# Fitting a nanobody to a DUF1330 domain

A surface that mixes oily and charged groups poses an awkward problem: a binder has to shield the former from water without burying the latter unpaired. The target here, a DUF1330 domain-containing protein from Betaproteobacteria, offered such a surface, with phenylalanines close to acidic and basic side chains.

Target sequence: MTQPMFVLVQFDVKDFPTYFEQYGSLMKAEVEKFGGAFLAATGDAVAQEGQSSGNFTALIRFPSQEAAAEMYASPSYAPLKAKRINELTNSGNVIFLPGL

Starting nanobody: QVQLVESGGGLVQPGGRLRLSCAASGFSISGHWVQWYRQSPGTERELVAAIRGRKKNADYGDSVKGRFTISRDNAKTTVYLEMNSLKPEDTATYYCSAMNYIDRYWGRGTQVTVSS

In silico complex, binder last:
């Protein structure tokens, strides 16, 4: 009995074309390697209450907590994560939330 | 099926005008960064114009600035390239490209020929 894991991200992206070419376009395949899928990826998220964080929001579903953790800790993701953090964004959140 | 379809190309005399259209099938392009490129035989693709989202942030290549206009319709399902004062050097295959934050799509192109 496997509960899905959702990953919610909010980033403050410096330059969207650069972000796409160096990170975003590669992430679909990376997520899929671990059984995940993007459910949303948008610069148009709207806060209905409270304060929106960043200028880019995505929601990713993985088949389990283990799958999400394996992707996030993987050697293949590590250079992409470093580039996102050090070069492509000013700030961001990566939040794991268990599915119902 | 997900695809972009360009239309509106054709043969036109110098000084003429054309309106190219780019429509998405199988997805919404309202949130995408949409670009027009062109390519003549033996050359690299050249960015002609770009527009992003619902804002009117449009950029143009130097060779077309003032003559071409990129826009979206009110329903945000179609992107246009209005081409005015056409010159023989504008002859090319024109391609529409749409990208979101994880995917990029290309159309197959529409031919524009400017000749007397």
């Amino acid at each position: 009995m496997t509960q899905p894991m959702f990953v919610l991200v909010q980033f403050d992206v410096k330059d969207f074309p650069t972000y796409f070419e160096q990170y975003g376009s590669l992430m679909k395949a990376e997520v899929e390697k671990f059984g995940g899928a993007f459910l949303a990826a948008t610069g148009d998220a709207v806060a209905q209450e409270g304060q929106s964080s960043g200028n880019f929001t995505a929601l990713i579903r993985f088949p389990s907590q283990e799958a999400a953790a394996e992707m996030y800790a993987s050697p293949s993701y590590a250079p992409l994560k470093a580039k996102r953090i050090n070069e492509l964004t000013n700030s961001g959140n990566v939040i794991f939330l268990p599915g119902l | 099926q997900v695809q972009l379809v360009e239309s509106g190309g054709g043969l036109v005399q110098p000084g003429g005008r054309l309106r190219l259209s780019c429509a998405a099938s199988g997805f919404s392009i309202s949130g995408h960064w949409v670009q027009w490129y062109r390519q003549s035989p033996g050359t690299e693709r050249e960015l002609v114009a770009a527009i992003r989202g619902r804002k009117k942030n449009a950029d143009y290549g130097d060779s077309v600035k003032g003559r071409f206009t990129i826009s979206r319709d009110n329903a945000k399902t179609t992107v246009y390239l209005e081409m005015n004062s056409l010159k023989p050097e504008d002859t090319a295959t024109y391609y529409c490209s749409a990208m979101n934050y994880i995917d990029r799509y290309w159309g197959r192109g529409t031919q524009v020929t400017v000749s007397s």

Numbering runs sequentially along each chain rather than following an antibody scheme. All structures and binding changes below were computed, not observed. Every replacement was in the binder, and each mutant was built on and compared with the running best.

## Mutant 1

Introducing S30->R + A58->P + M99->F + I102->L increased predicted affinity. The starting nanobody had no reliable binding pose. Now, in its CDR3 loop, F99 rested against target P17 and F20, and L102 against target F38 and A41. R30 in CDR1 and P58 in CDR2 made no lasting contact. The nonpolar packing was a plausible explanation, though no replacement was isolated. This became the running best.

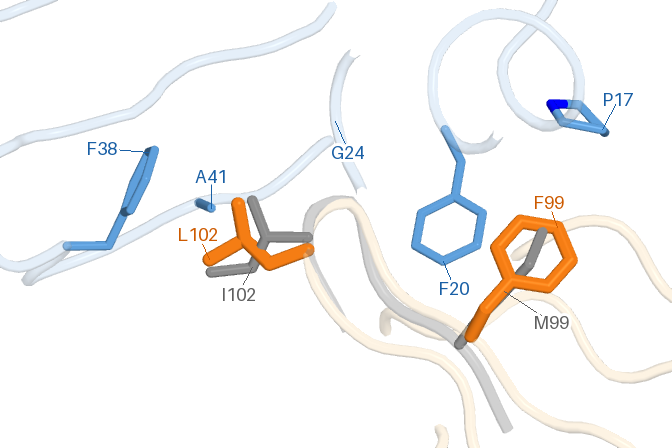
I102->L and M99->F near target P17, F20, F38 and A41, with old side chains gray, new ones orange and target residues blue. In every panel, a dashed line is a polar contact in that particular model; a bond that most other predictions lack is treated as absent in the text.

## Mutant 2

Grafting Y101->F + R104->K onto the running best loosened its predicted grip, and the pose became uncertain. In CDR3, Y101 had lain against target F16, A41, T42, G43 and F56, hydrogen-bonding to the G43 backbone. R104 had touched target F20 and formed a salt bridge with E21. Phenylalanine lacks tyrosine's hydroxyl and lysine lacks arginine's flat guanidinium group, so either might have mattered.

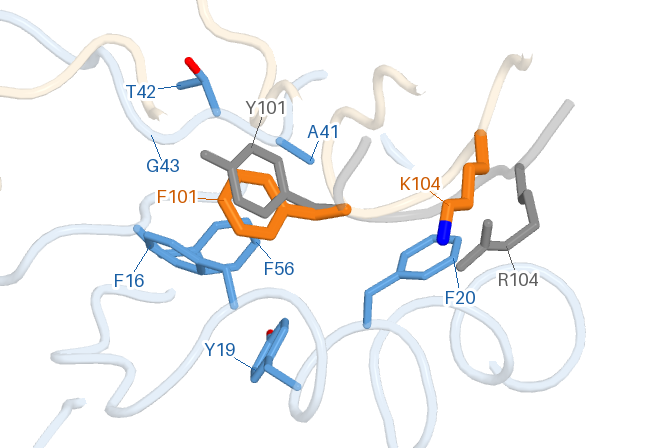
Y101->F and R104->K near target F16, F20, G43 and F56.

## Mutant 3

With F99->K, the binder was predicted to hold the target far less firmly, and no dependable pose remained. The ring had covered target P17 and F20. Lysine probably failed because it offered a charge where those residues favored a nonpolar neighbor.

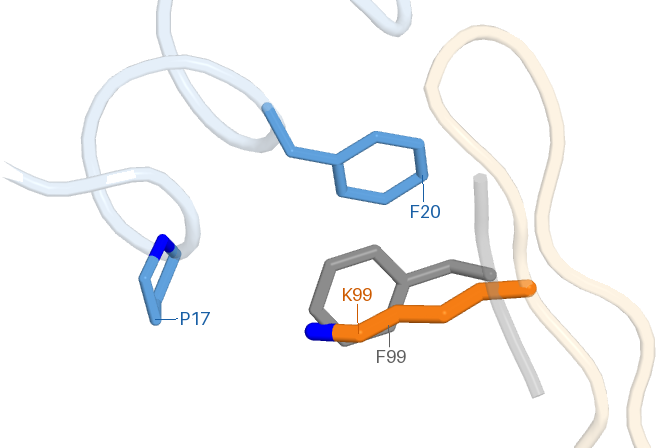
F99->K beside target P17 and F20.

## Mutant 4

Introducing G53->R increased predicted affinity. This CDR2 glycine had made no persistent contact, whereas arginine reached target D44 and formed a salt bridge. That charge pairing likely explained the gain, and R53 was carried forward.

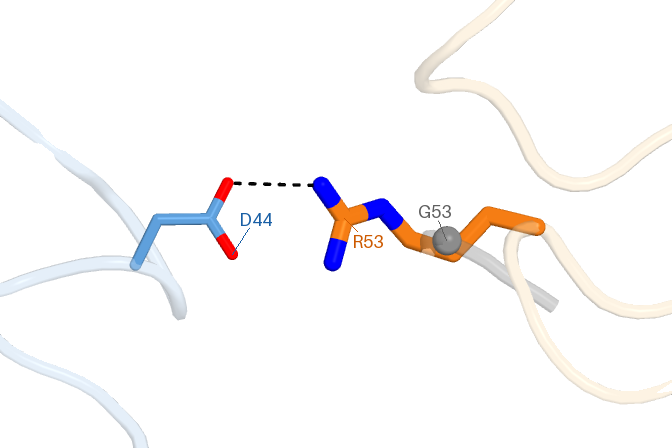
G53->R beside target D44.

## Mutant 5

Grafting R52->N + R53->K + N100->L + D103->E onto the running best greatly loosened its modelled grip, leaving no trustworthy pose. Binder R52, R53 and D103 had formed salt bridges with target D15, D44 and K28, respectively, while N100 had only grazed F20. Removing a charge and reshaping others could have upset these pairings, but the effects could not be separated.

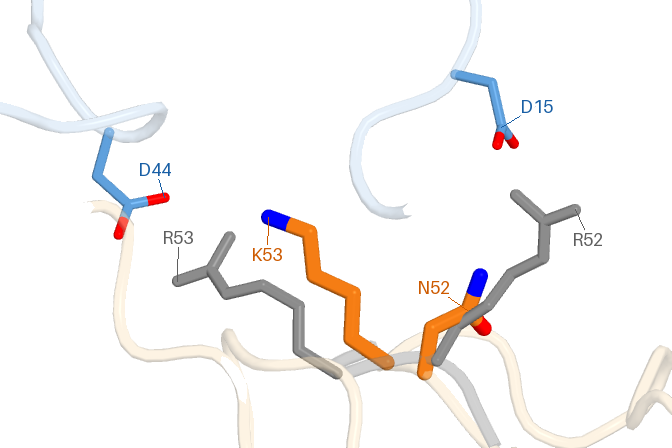
R53->K and R52->N near target D15 and D44, with the mutant laid onto the earlier pose.

## Mutant 6

With R104->I, the predicted hold was far weaker and the pose unresolved. Arginine had both leaned on target F20 and paired with E21. Short, branched isoleucine could offer a nonpolar surface but no charge, suggesting that this position needed more than oiliness.

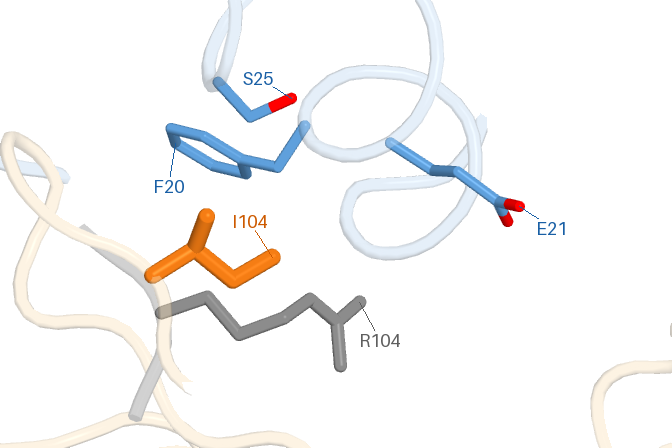
R104->I near target F20, E21 and S25.

## Mutant 7

Introducing Y101->A + D103->E + R104->A sharply decreased predicted affinity, and the model could no longer place the binder reliably. The alanines removed the ring lying against target F16 and F56 and the charge facing E21, probably costing more than the lengthening of K28's partner.

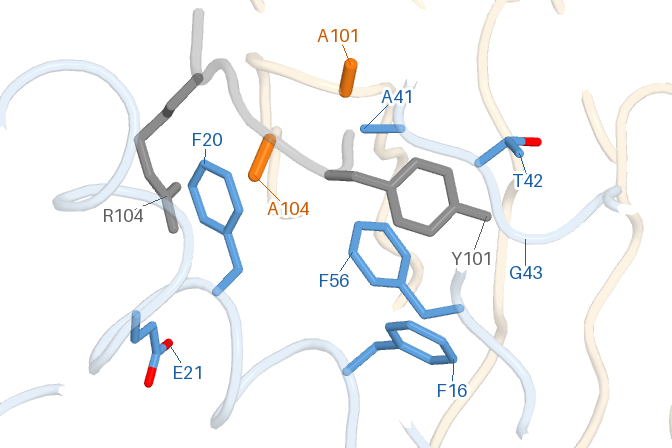
Y101->A and R104->A near target F16, F20, E21 and F56.

## Mutant 8

Grafting P58->T + N100->D + Y101->F + D103->T onto the running best loosened its predicted grip severely, with no settled pose. Binder P58 and N100 had made little or no contact. The likelier causes were losing the hydroxyl near target G43 and the acid that paired with target K28.

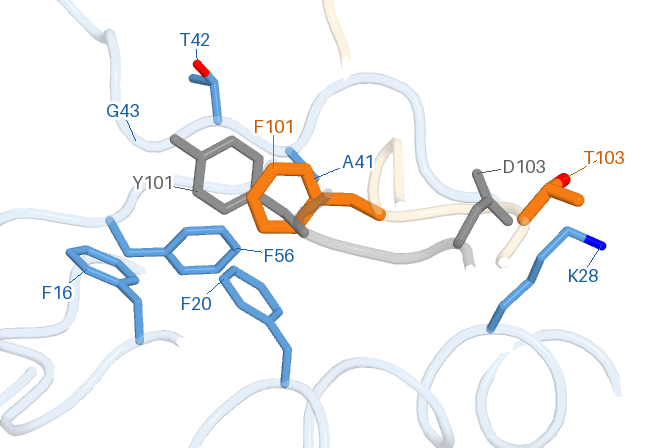
Y101->F and D103->T near target F16, K28, G43 and F56.

## Mutant 9

With K56->G + N100->D, the binder was predicted to hold the target more firmly. Binder position 56 in CDR2 stayed clear of the target, and D100 merely brushed target F20, as asparagine had. The contacts did not explain the gain. Both replacements were kept, suggesting that D100 had not been mutant 8's main problem.

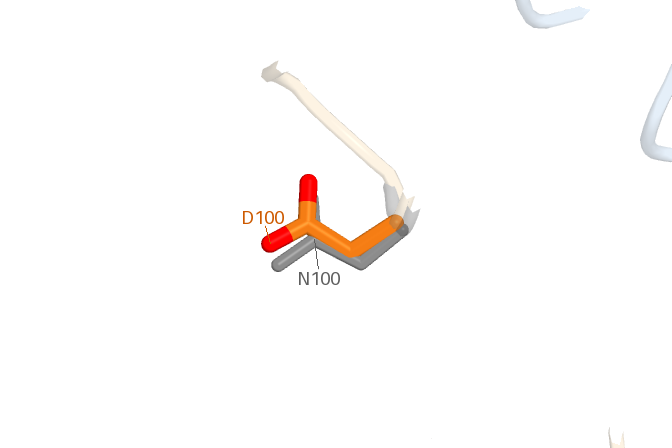
N100->D, with no target residue close enough to draw.

## Mutant 10

Introducing I29->F + G31->N + R52->E increased predicted affinity. In CDR1, position 29 still made no regular contact, while N31 gained a faint touch on target D44. E52 gave up arginine's salt bridge to target D15, so that pairing was evidently dispensable here. These contacts left the improvement unexplained. All three replacements joined the running best.

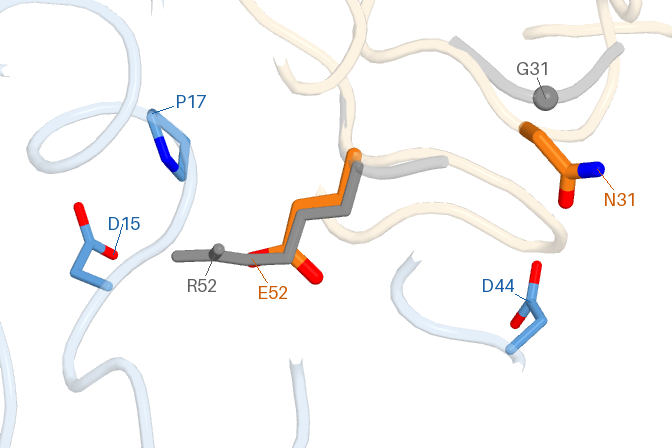
R52->E and G31->N near target D15, P17 and D44.

## Mutant 11

Grafting R54->G + K55->D + Y101->F + D103->T onto the running best loosened its computed grip. Binder R54 in CDR2 lost its salt bridge to target D44, and T103 only skimmed F20 and K28 instead of pairing with the lysine. F101 kept tyrosine's packing but not its hydrogen bond, and position 55 remained out of contact. The polar losses probably added up.

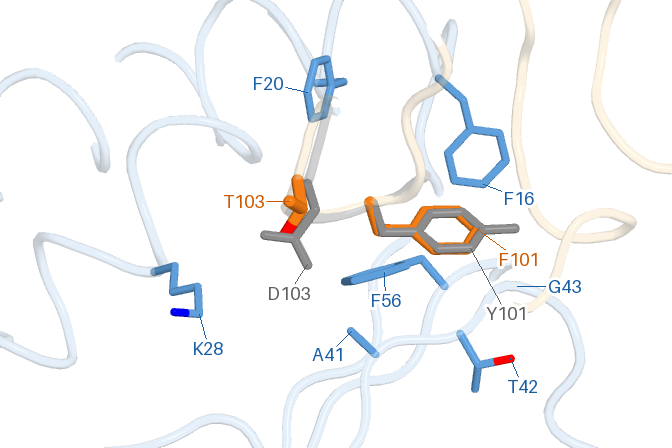
Y101->F and D103->T near target F20, K28, G43 and F56.

## Mutant 12

With N31->D + R53->Y + Y101->R + L102->K, the predicted hold was much weaker, and no credible pose emerged. Target D44 lost R53 as a partner and had an acid placed nearby at binder position 31. Positive charges also replaced the side chains covering target F16, F56, F38 and A41, a likely mismatch for that nonpolar patch.

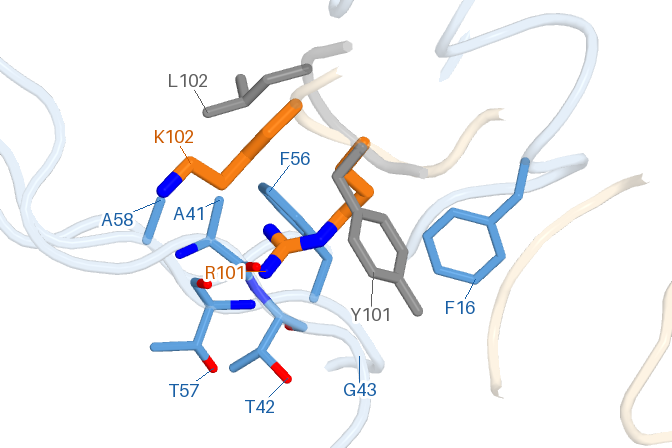
Y101->R and L102->K near target F16, A41 and F56, with the mutant laid onto the earlier pose.

## Mutant 13

Introducing S28->T + K55->D + P58->T + Y101->F decreased predicted affinity. Binder positions 28, 55 and 58 made no stable contact before or after. F101 preserved the ring's packing but lost the hydrogen bond to target G43. That pointed toward the hydroxyl, although indirect effects from the other replacements remained possible.

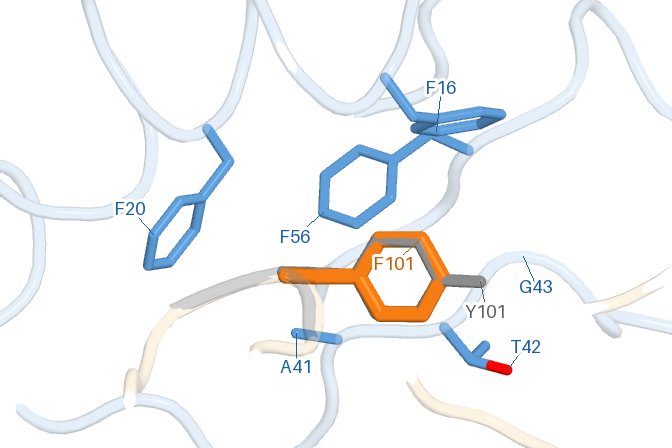
Y101->F near target F16, T42, G43 and F56.

## Mutant 14

Grafting R54->G + F99->M + L102->I + D103->E onto the running best greatly loosened its predicted grip. M99 still met target P17 and F20, and E103 still paired with K28. However, G54 could not bridge to target D44, I102 touched F38 but no longer A41, and binder W33 lost contact with P17. Side-chain shape may have mattered alongside the missing charge.

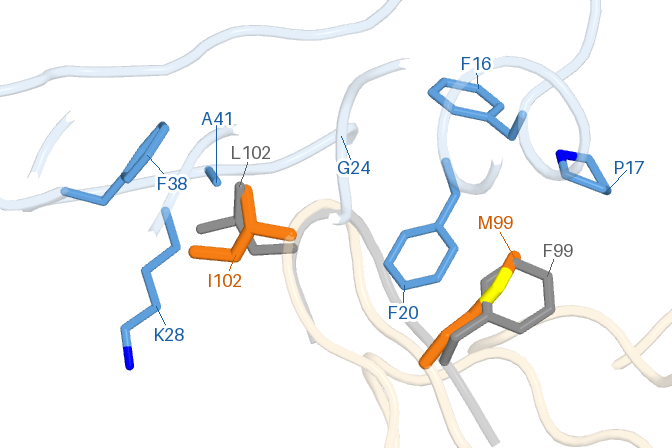
L102->I and F99->M near target P17, F20, F38 and A41.

## Mutant 15

With S28->I + R54->K + P58->T + Y101->F, the binder was expected to hold the target less firmly. K54 maintained the salt bridge to target D44, and binder positions 28 and 58 remained uninvolved. The visible loss was again the hydrogen bond to target G43, though P58->T was also shared with mutant 13.

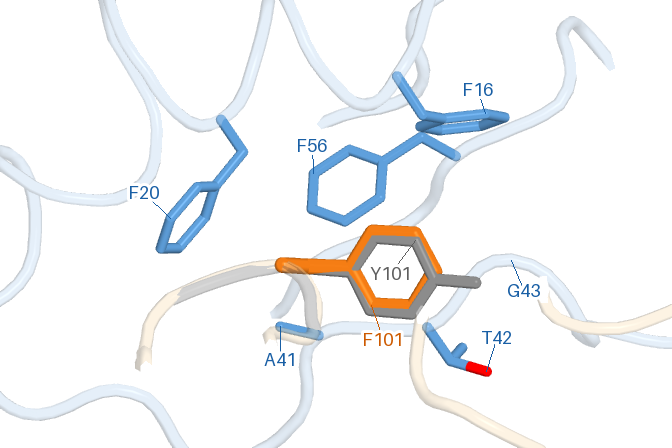
Y101->F near target F16, A41, G43 and F56.

## Mutant 16

Introducing D100->G + Y101->N + R104->Y steeply decreased predicted affinity and left the pose in doubt. Asparagine was probably too small to cover target F16 and F56, and tyrosine had no positive charge for E21. Position 100 had hardly touched the target, but glycine may have made CDR3 floppier.

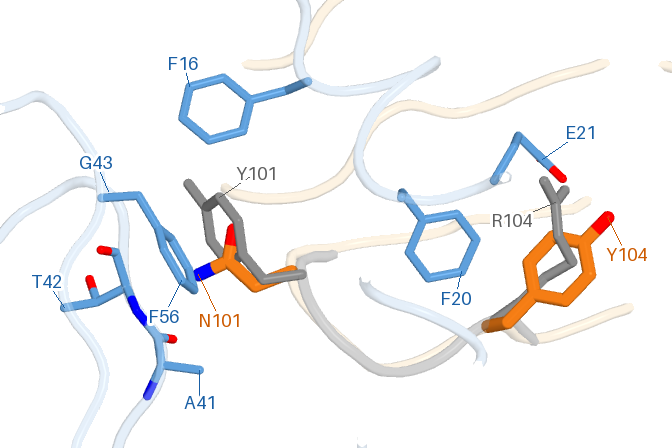
Y101->N and R104->Y near target F16, F20, E21 and F56, with the mutant laid onto the earlier pose.

## Mutant 17

Grafting Q35->H onto the running best left its predicted grip about the same. This CDR1 residue traded a marginal contact with target E21 for one with P17, and apparently neither counted for much. Q35 stayed.

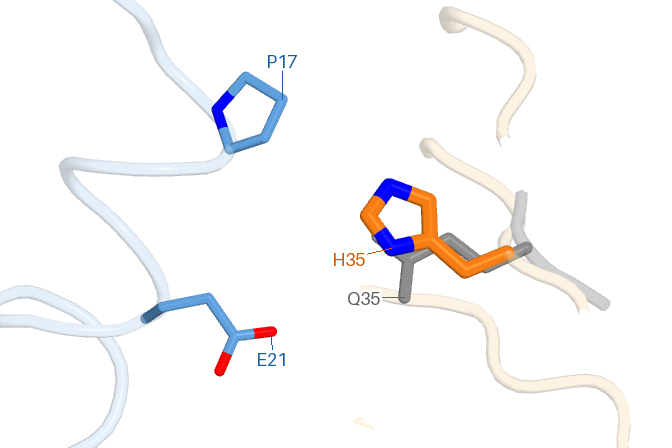
Q35->H near target P17 and E21.

## Mutant 18

With R53->S + Y101->F + L102->A + D103->E, the modelled hold was far weaker, with no convincing pose. Serine removed a charge facing target D44, alanine offered less cover for F38 and A41, and phenylalanine lacked the hydroxyl near G43. These losses may have compounded, while the part played by lengthening K28's partner was unclear.

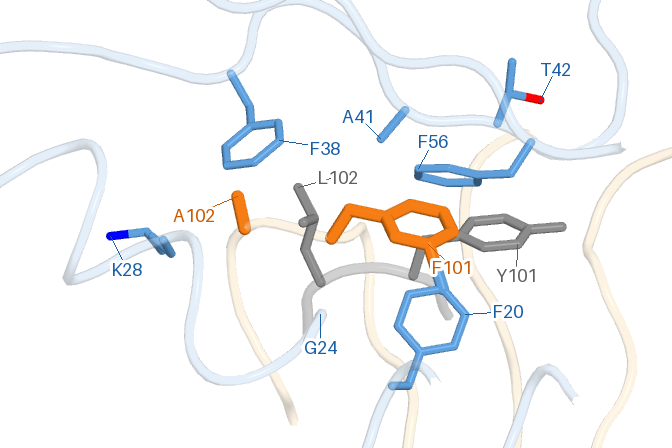
Y101->F and L102->A near target K28, F38, A41 and F56.

## What this target wants

The best design was mutant 10, which also carried the replacements from mutants 1, 4 and 9. It was predicted to bind far better than the start, with moderate confidence in its interface.

Final sequence: QVQLVESGGGLVQPGGRLRLSCAASGFSFRNHWVQWYRQSPGTERELVAAIERRKGNPDYGDSVKGRFTISRDNAKTTVYLEMNSLKPEDTATYYCSAFDYLDRYWGRGTQVTVSS

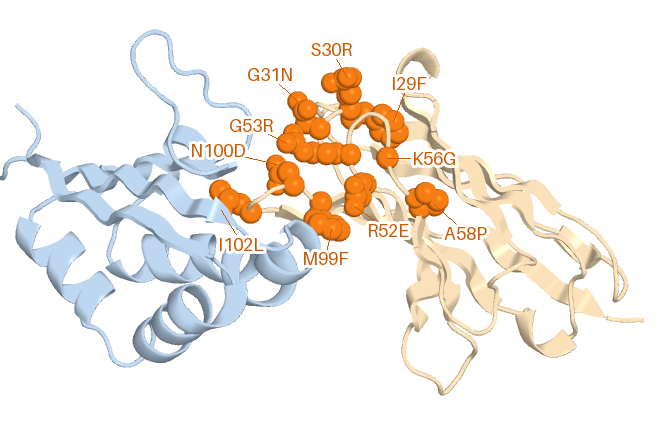
The final complex, with the target pale blue, the binder pale orange and side chains that differ from the start as orange spheres.

The predictions favored a nonpolar core supplied mostly by CDR3: an aromatic ring at binder position 99 for target P17 and F20, leucine at 102 for F38 and A41, and tyrosine at 101 to cover F16 and F56 while hydrogen-bonding to the G43 backbone. Binder W33 added packing against target F16 and P17.

Around that core, they favored complementary charges: binder R53 and R54 for target D44, D103 for K28, and R104 for E21, with that arginine also resting on F20. The single replacements gave the clearest evidence, supporting R53, F99 and R104. The other preferences were inferred from contacts and combined changes.

The predictions argued against putting charges into the core, shrinking its side chains or removing those charge partners. Even Y101->F appeared only in mutants that fared worse, though it was never tested alone. Binder position 35 tolerated histidine, and the salt bridge to target D15 was not required.